Side-chain swaps in a minibinder for a Takahashivirus base plate wedge subunit

The target is a base plate wedge subunit from Takahashivirus: MADDIFKSELLLEKSIYNTNAERKDLEALAQTIQNLMIIEQGTYPNQPELGVGIENYQFEFIDDQLKQELKEKVDNQISKFIPTNIGIQFDLDTVDNDRGSKILVFTFIVSRDIQTTNDPDQITIIFGRQSNKKVISKIIL

The starting design is a 64-residue minibinder: SLLSIETAFYQVPLTALIFGVPEEETKKFLEKAKQGKSDEEKFQFFKEFYEKFGMPYEVFFYKN

Predicted structure:
Amino acid sequence: MADDIFKSELLLEKSIYNTNAERKDLEALAQTIQNLMIIEQGTYPNQPELGVGIENYQFEFIDDQLKQELKEKVDNQISKFIPTNIGIQFDLDTVDNDRGSKILVFTFIVSRDIQTTNDPDQITIIFGRQSNKKVISKIIL
Amino acid sequence: SLLSIETAFYQVPLTALIFGVPEEETKKFLEKAKQGKSDEEKFQFFKEFYEKFGMPYEVFFYKN
């Protein structure tokens, strides 16, 4: 039982073994990226550069220039804090909400060190804000 | 909600790297954590490790 849990680190260091372990590995990465995007720089004194601070944006006013600035900030954070042996490319799309707000849709394509099939892994992270409420986010794998 | 113990084991190396924890310390911790006798004991080991190195346990172990 305890040895089975230890194998989780070995699965990260070895090639593909089973789909359930690959799913948990991808889930951990997705949660880490989501946190990276929510955290505001300066929140943690021992890593003050960590964070995009996506909750500081006013989603009603995200135009093309602000969208590009957000993409650049996310790219910089991933390049700095996510292991470079994990290949990550992404796009940001915005979708109009019927209530006049924007929904932010980040689509991450994840490449691992070994051929994962012809279909690379995908993480979708969606951010939305209802009027006076906090940012709501969701991970879709 | 709280991550599964399996997912948490995958997340520890990612978070430790972000916060500059030496790889040797992370490997040593993972060896200790796998010897936990229950999920509750393992999560207590994770919490202690995160606190030791100033990593925000609740931010990284709870799903949004």

The site follows a largely helical stretch of the target, from Lys24 to Ile39, and takes in patches around Tyr44 and Phe81. The binder's first helix runs across this surface, while its fourth helix and tail meet the region around target Asn35. All structures and binding outcomes here are computed, not measured. Each trial makes one or more swaps in the current lead, the best design so far.

Does K42H compromise binding relative to the starting design? No, it is predicted to roughly match it. Position 42 is in the binder's third helix, where neither lysine nor histidine keeps up a contact with the target. Binder Lys63 stops resting against target Gln31, at no apparent cost. The starting design remains the current lead.

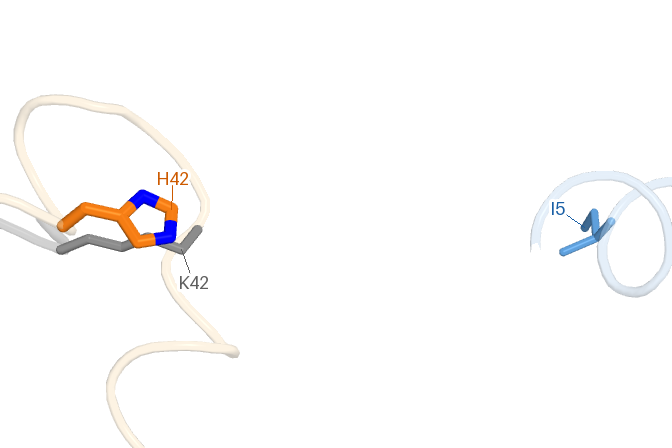
K42H with target Ile5, showing the old side chain in gray, the new one in orange and the target in blue. Dashes in these pictures mark polar contacts in a single prediction; the description keeps to bonds found in a majority of the models.

Which is expected to bind more strongly, F19T or the current lead? The lead, by a wide margin. Binder Phe19, in the first helix, nestles among target loop residues Tyr44, Asn46, Gln47 and Leu50. With threonine, the binder can no longer be placed reliably. Such a small, polar side chain probably leaves much of the ring's space empty.

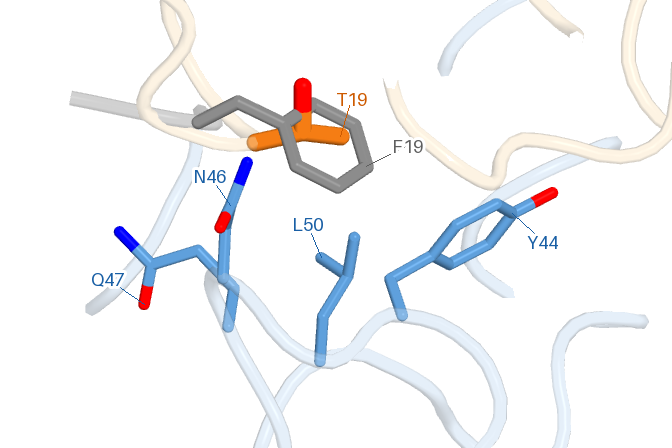
F19T with target Tyr44, Asn46, Gln47 and Leu50.

Weaker or stronger: the binder with F60Y? Far weaker, the prediction says. Phe60, in the binder's fourth helix, lies against target Asn35 and Ile39, and the variant has no dependable binding position. Tyrosine adds only a hydroxyl, so this spot may lack either the room or a hydrogen-bond partner for it.

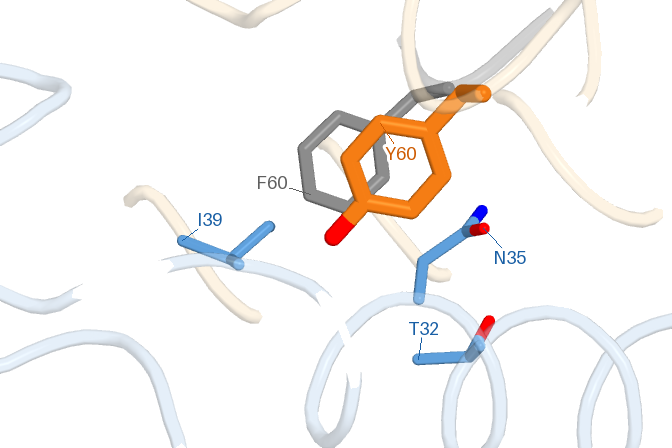
F60Y with target Thr32, Asn35 and Ile39.

Does L14K/L17I/F19A/K63T compromise binding? Yes, predicted binding falls sharply. In the lead, binder Leu14 touches target Leu29, Thr32 and Pro83, binder Leu17 also meets Pro83, and the tail's Lys63 forms a salt bridge with target Glu27. The variant alters all of these, removes the Phe19 ring and finds no convincing fit. Losing that ring could be enough, but the blame cannot be divided here.

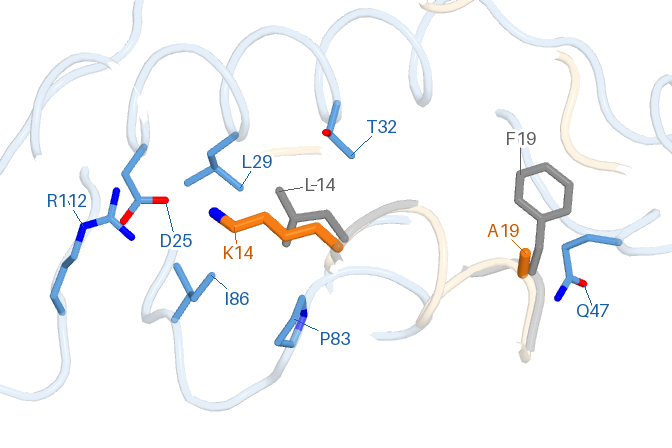
L14K and F19A laid onto the earlier design's pose, with target residues including Leu29, Thr32, Gln47 and Pro83.

Rank L14R against the current lead: which binds more strongly? The lead is favored by far in the prediction. Arginine puts a long, charged side chain where the first helix meets nonpolar target Leu29 and Pro83, and the binder's placement becomes uncertain. The cost of burying that charge is a likely cause.

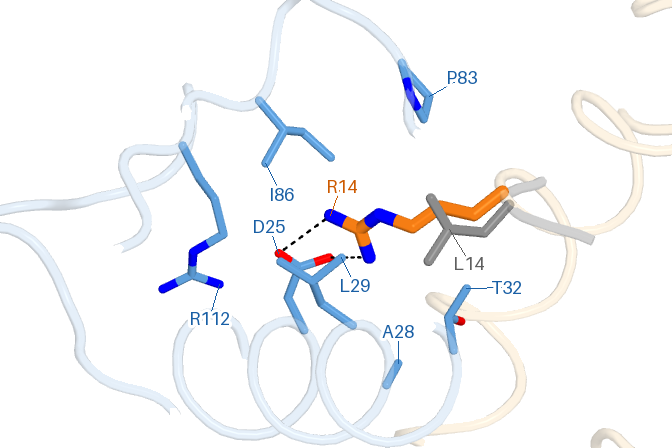
L14R with target residues including Leu29, Thr32, Pro83 and Arg112.

Is the binder weaker or stronger with T26V? Stronger, as modelled, and this becomes the current lead. Neither residue at this second-helix position holds a contact with the target. Elsewhere, binder Pro13 now touches target Phe6, and binder Leu14 reaches target Ala28. Trading a hydroxyl for a methyl may subtly change how the binder's helices settle.

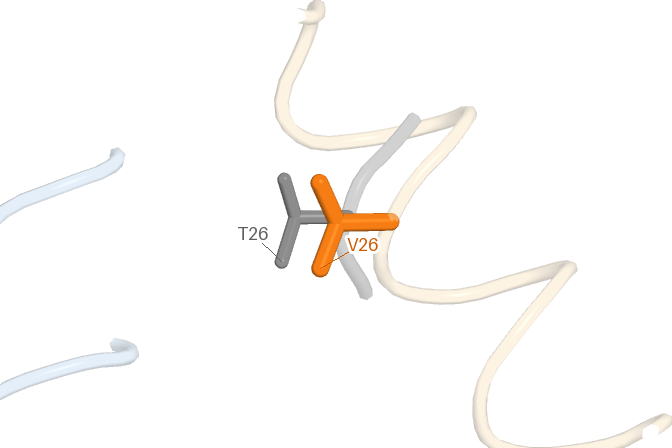
T26V, with no target residue close enough to draw.

Does F19Y compromise binding relative to the new lead? Yes, the predicted loss is large. Phenylalanine fits against the target loop from Tyr44 to Leu50, whereas tyrosine yields no trustworthy complex. An aromatic ring alone is apparently not enough, and the added hydroxyl may crowd the loop or be buried without a partner.

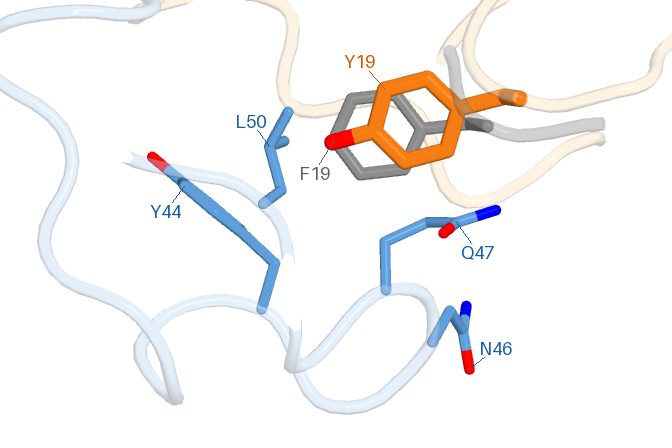
F19Y with target Tyr44, Asn46, Gln47 and Leu50.

Which should bind more strongly, V59N or the current lead? The lead, by a large computed margin. Binder Val59, in the fourth helix, makes a backbone hydrogen bond to target Asn35. Asparagine keeps it and adds a hydrogen bond to target Tyr44, so the contacts do not explain the drop. Perhaps the new bond fails to repay the cost of pulling an amide out of water.

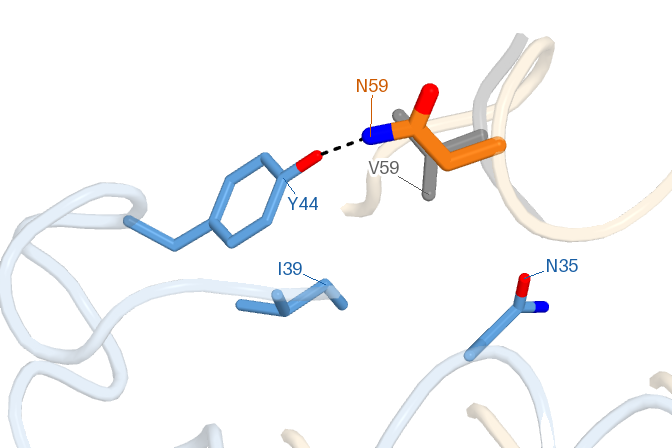
V59N with target Asn35, Ile39 and Tyr44.

Weaker or stronger: the binder with L17H? Stronger in the prediction, so the swap joins T26V in the current lead. In the first helix, Leu17 leans on target Phe6 and Pro83, while His17 lies against target Phe81, Ile82 and Pro83. The flat ring may suit that surface better than a branched chain, even though binder Pro13 also lets go of target Phe6.

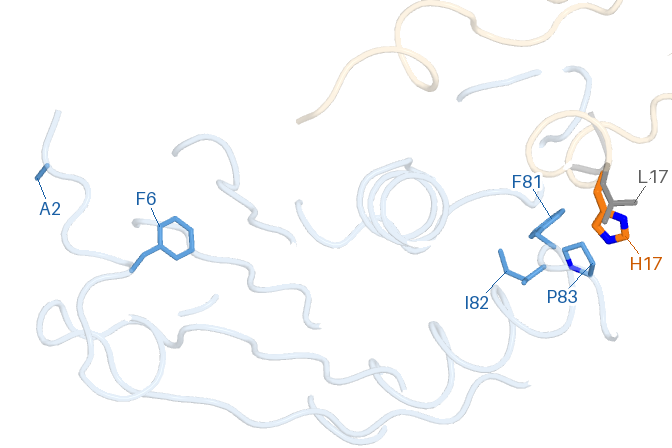
L17H with target residues including Phe6, Phe81, Ile82 and Pro83.

Does L3A/Y10F/H17F/N64R compromise binding? Yes, it is predicted to do so severely. In the lead, binder Leu3 only grazes target Glu27 and Gln31, binder Tyr10 rests on target Lys24 and Asp25, and binder Asn64 hydrogen-bonds to target Gln34 and Asn35. Replacing these along with His17 leaves the binding arrangement unresolved, and this trial cannot single out a cause.

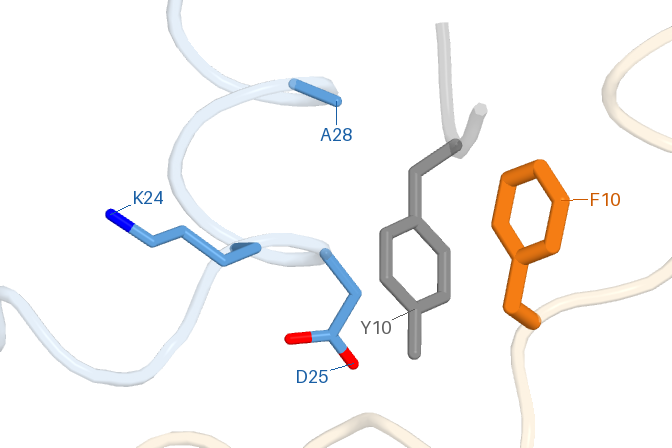
Y10F from the combined variant, laid onto the earlier design's pose, with target Lys24, Asp25 and Ala28.

Rank K27N against the current lead: which binds more strongly? Neither, as their predictions are about equal. At this second-helix position, neither the charged lysine nor the neutral asparagine makes lasting contact with the target, which fits the lack of effect. The lead keeps Lys27.

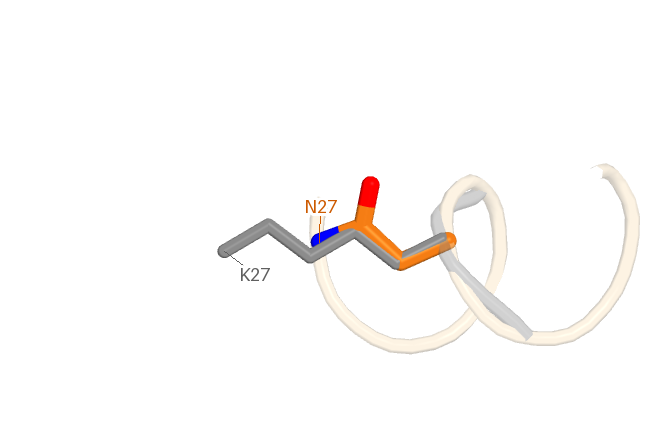
K27N, with the old binder laid onto the new pose and no target residue close enough to draw.

Is the binder weaker or stronger with Y10F alone? It is predicted to be much weaker. Tyr10 sits in the first helix against target Lys24 and Asp25, and without its hydroxyl the binder has no reliable placement. These charged neighbors seem to call for a polar tip. This swap could by itself account for the result of L3A/Y10F/H17F/N64R.

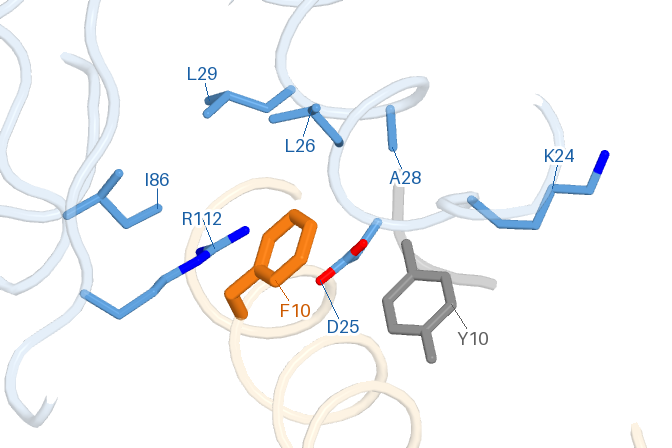
Y10F laid onto the earlier design's pose, with target residues including Lys24, Asp25 and Ala28.

Does Y10R compromise binding? Yes, modelled binding is weaker, though the loss is smaller than with phenylalanine. Arginine keeps tyrosine's contacts with target Lys24 and Asp25 and adds a salt bridge to Asp25, but binder Leu14 loses touch with target Leu29. A polar end may partly stand in for tyrosine without reproducing the fit of its ring.

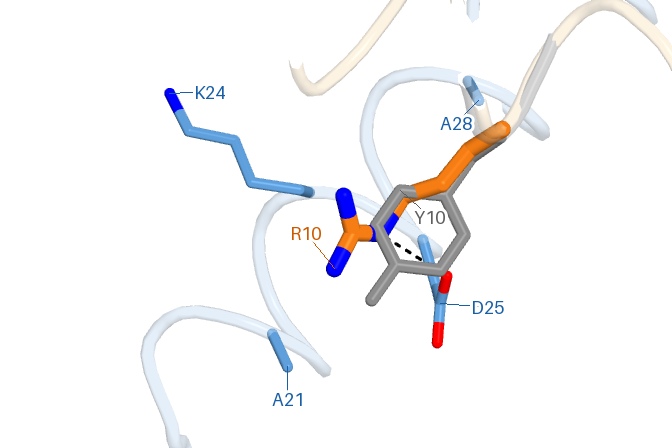
Y10R with target Ala21, Lys24, Asp25 and Ala28.

Which binds more strongly, E6Q or the current lead? The lead, according to the prediction. Binder Glu6, in the first helix, lies against target Lys24. Glutamine keeps that contact and adds a hydrogen bond to target Asn20. It also removes a negative charge beside the lysine, an attraction that may be worth more than the new bond.

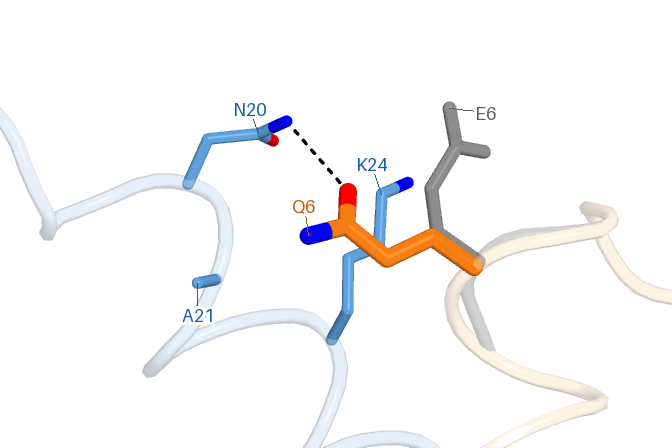
E6Q with target Asn20, Ala21 and Lys24.

Weaker or stronger: the binder with K63S? Weaker, as computed. Binder Lys63 pairs with target Glu27 and lies along Gln31, whereas the short serine only brushes Gln31. Binder Asn64 also loses its hydrogen bond to target Gln34, and binder Val59 and His17 no longer pack against target Asn35 and Phe81, respectively. The lysine seems to steady more than its own corner.

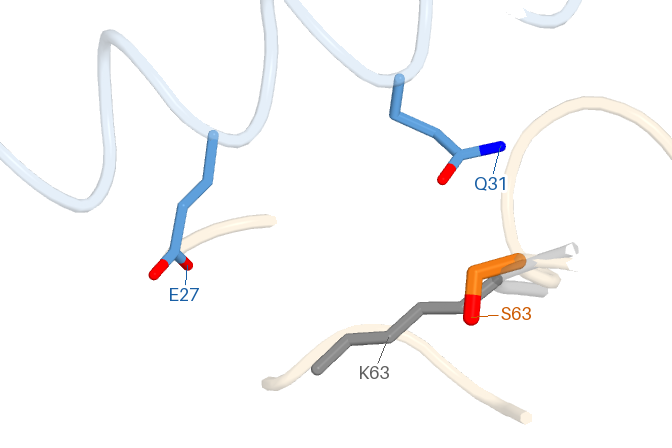
K63S with target Glu27 and Gln31.

Does L14R compromise binding now that the lead carries L17H/T26V? Yes, the predicted loss is again large. Binder Leu14 here sits among target Ala28, Leu29, Thr32 and Pro83, and arginine once more gives no credible complex. This mostly nonpolar patch appears to resist a long, charged side chain in either background.

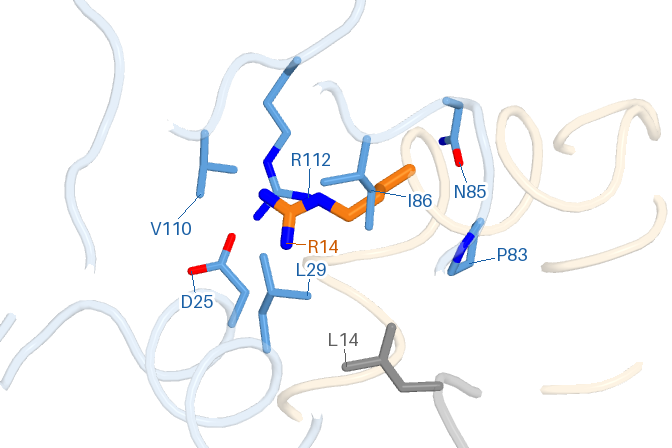
L14R laid onto the earlier design's pose, with target residues including Asp25, Leu29, Pro83 and Arg112.

Rank F19M against the current lead: which binds more strongly? The lead is predicted to be far stronger. Methionine keeps the contacts with target Asn46 and Gln47 but loses Tyr44 and Leu50. Binder His17 also slips off target Phe81 and Ile82, and binder Gln11 loses its hydrogen bond to target Thr32. New contacts, such as binder Tyr10 with target Ala21, do not compensate. A flexible nonpolar chain seems a poor substitute for the ring's shape.

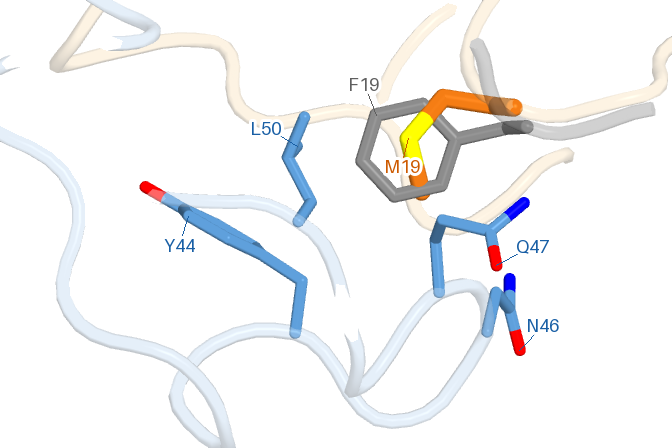
F19M with target Tyr44, Asn46, Gln47 and Leu50.

Weaker or stronger: the binder with L14H/V26T/F45L/F61M? Stronger by prediction, and it becomes the current lead. His14 keeps leucine's contacts with target Leu29 and Thr32, gives up Ala28 and Pro83, and gains Phe6. The restored Thr26 touches target Ile5, while positions 45 and 61, in the third and fourth helices, have no lasting target contact before or after. Binder Gln11 gains a hydrogen bond to the backbone of target Ala28, although binder His17 leaves target Ile82 and the Lys63 salt bridge opens. The credit belongs to the set, since no swap is isolated.

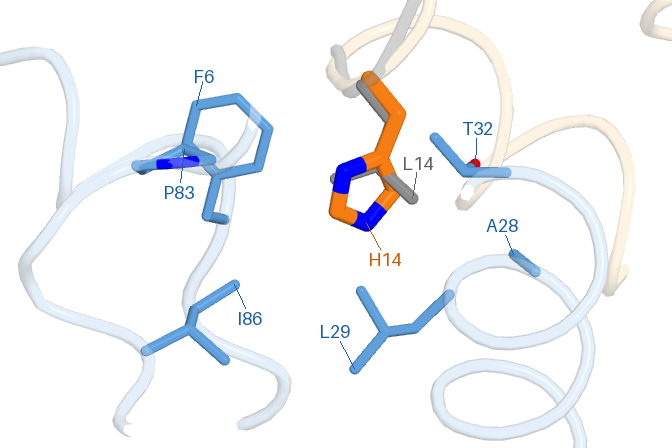
L14H, with the old binder laid onto the new pose, beside target residues including Phe6, Leu29, Thr32 and Pro83.

Does F60H compromise binding relative to this lead? Yes, predicted binding drops steeply. Unlike phenylalanine, histidine does not stay against target Asn35 and Ile39. The binder shifts, and although its His17 regains target Ile82, its Thr7 loses hold of target Glu27 and Ala28. The smaller, more polar ring probably cannot anchor the fourth helix.

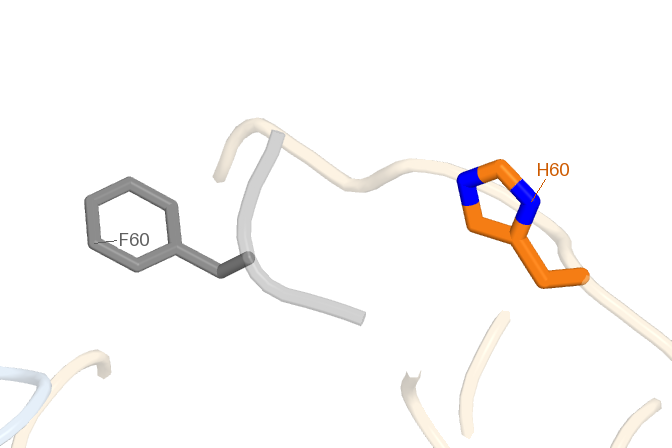
F60H, with the old binder laid onto the new pose and no target residue close enough to draw.

The best design overall carries L14H/L17H/F45L/F61M, with position 26 back at threonine. Its interface is modelled with confidence, and it is predicted to bind far better than the start.

Its sequence is: SLLSIETAFYQVPHTAHIFGVPEEETKKFLEKAKQGKSDEEKFQLFKEFYEKFGMPYEVFMYKN

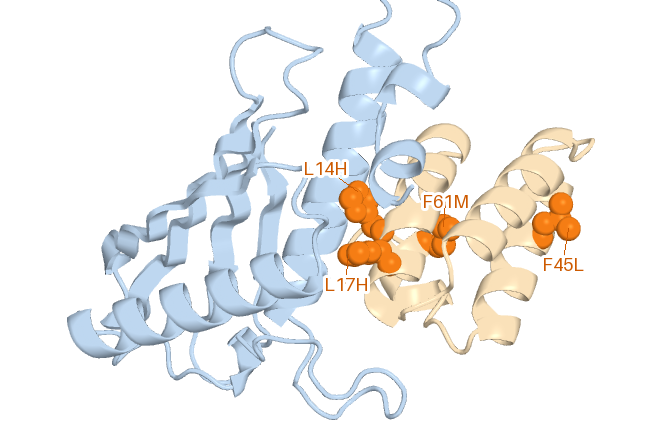
The final complex, with the target in pale blue, the binder in pale orange and side chains that differ from the start as orange spheres.

Against this target, the predictions favor specific aromatic anchors on the binder: Phe19 at the target loop from Tyr44 to Leu50, Phe60 at target Asn35 and Ile39, and Tyr10, hydroxyl included, at target Lys24 and Asp25. Even close chemical relatives fare much worse. Histidine is favored over leucine at binder position 17, beside target Phe81 and Pro83. Position 14 accommodates leucine, or histidine as part of a combined swap, and is a poor place for arginine.

Around these anchors, the predictions prefer binder Glu6 to glutamine, Val59 to asparagine and Lys63 to serine, although the best design does without that lysine's salt bridge. They argue against shrinking either phenylalanine anchor or making it more polar, and against trusting a swap just because it adds a hydrogen bond or salt bridge, as V59N, E6Q and Y10R all do while weakening predicted binding.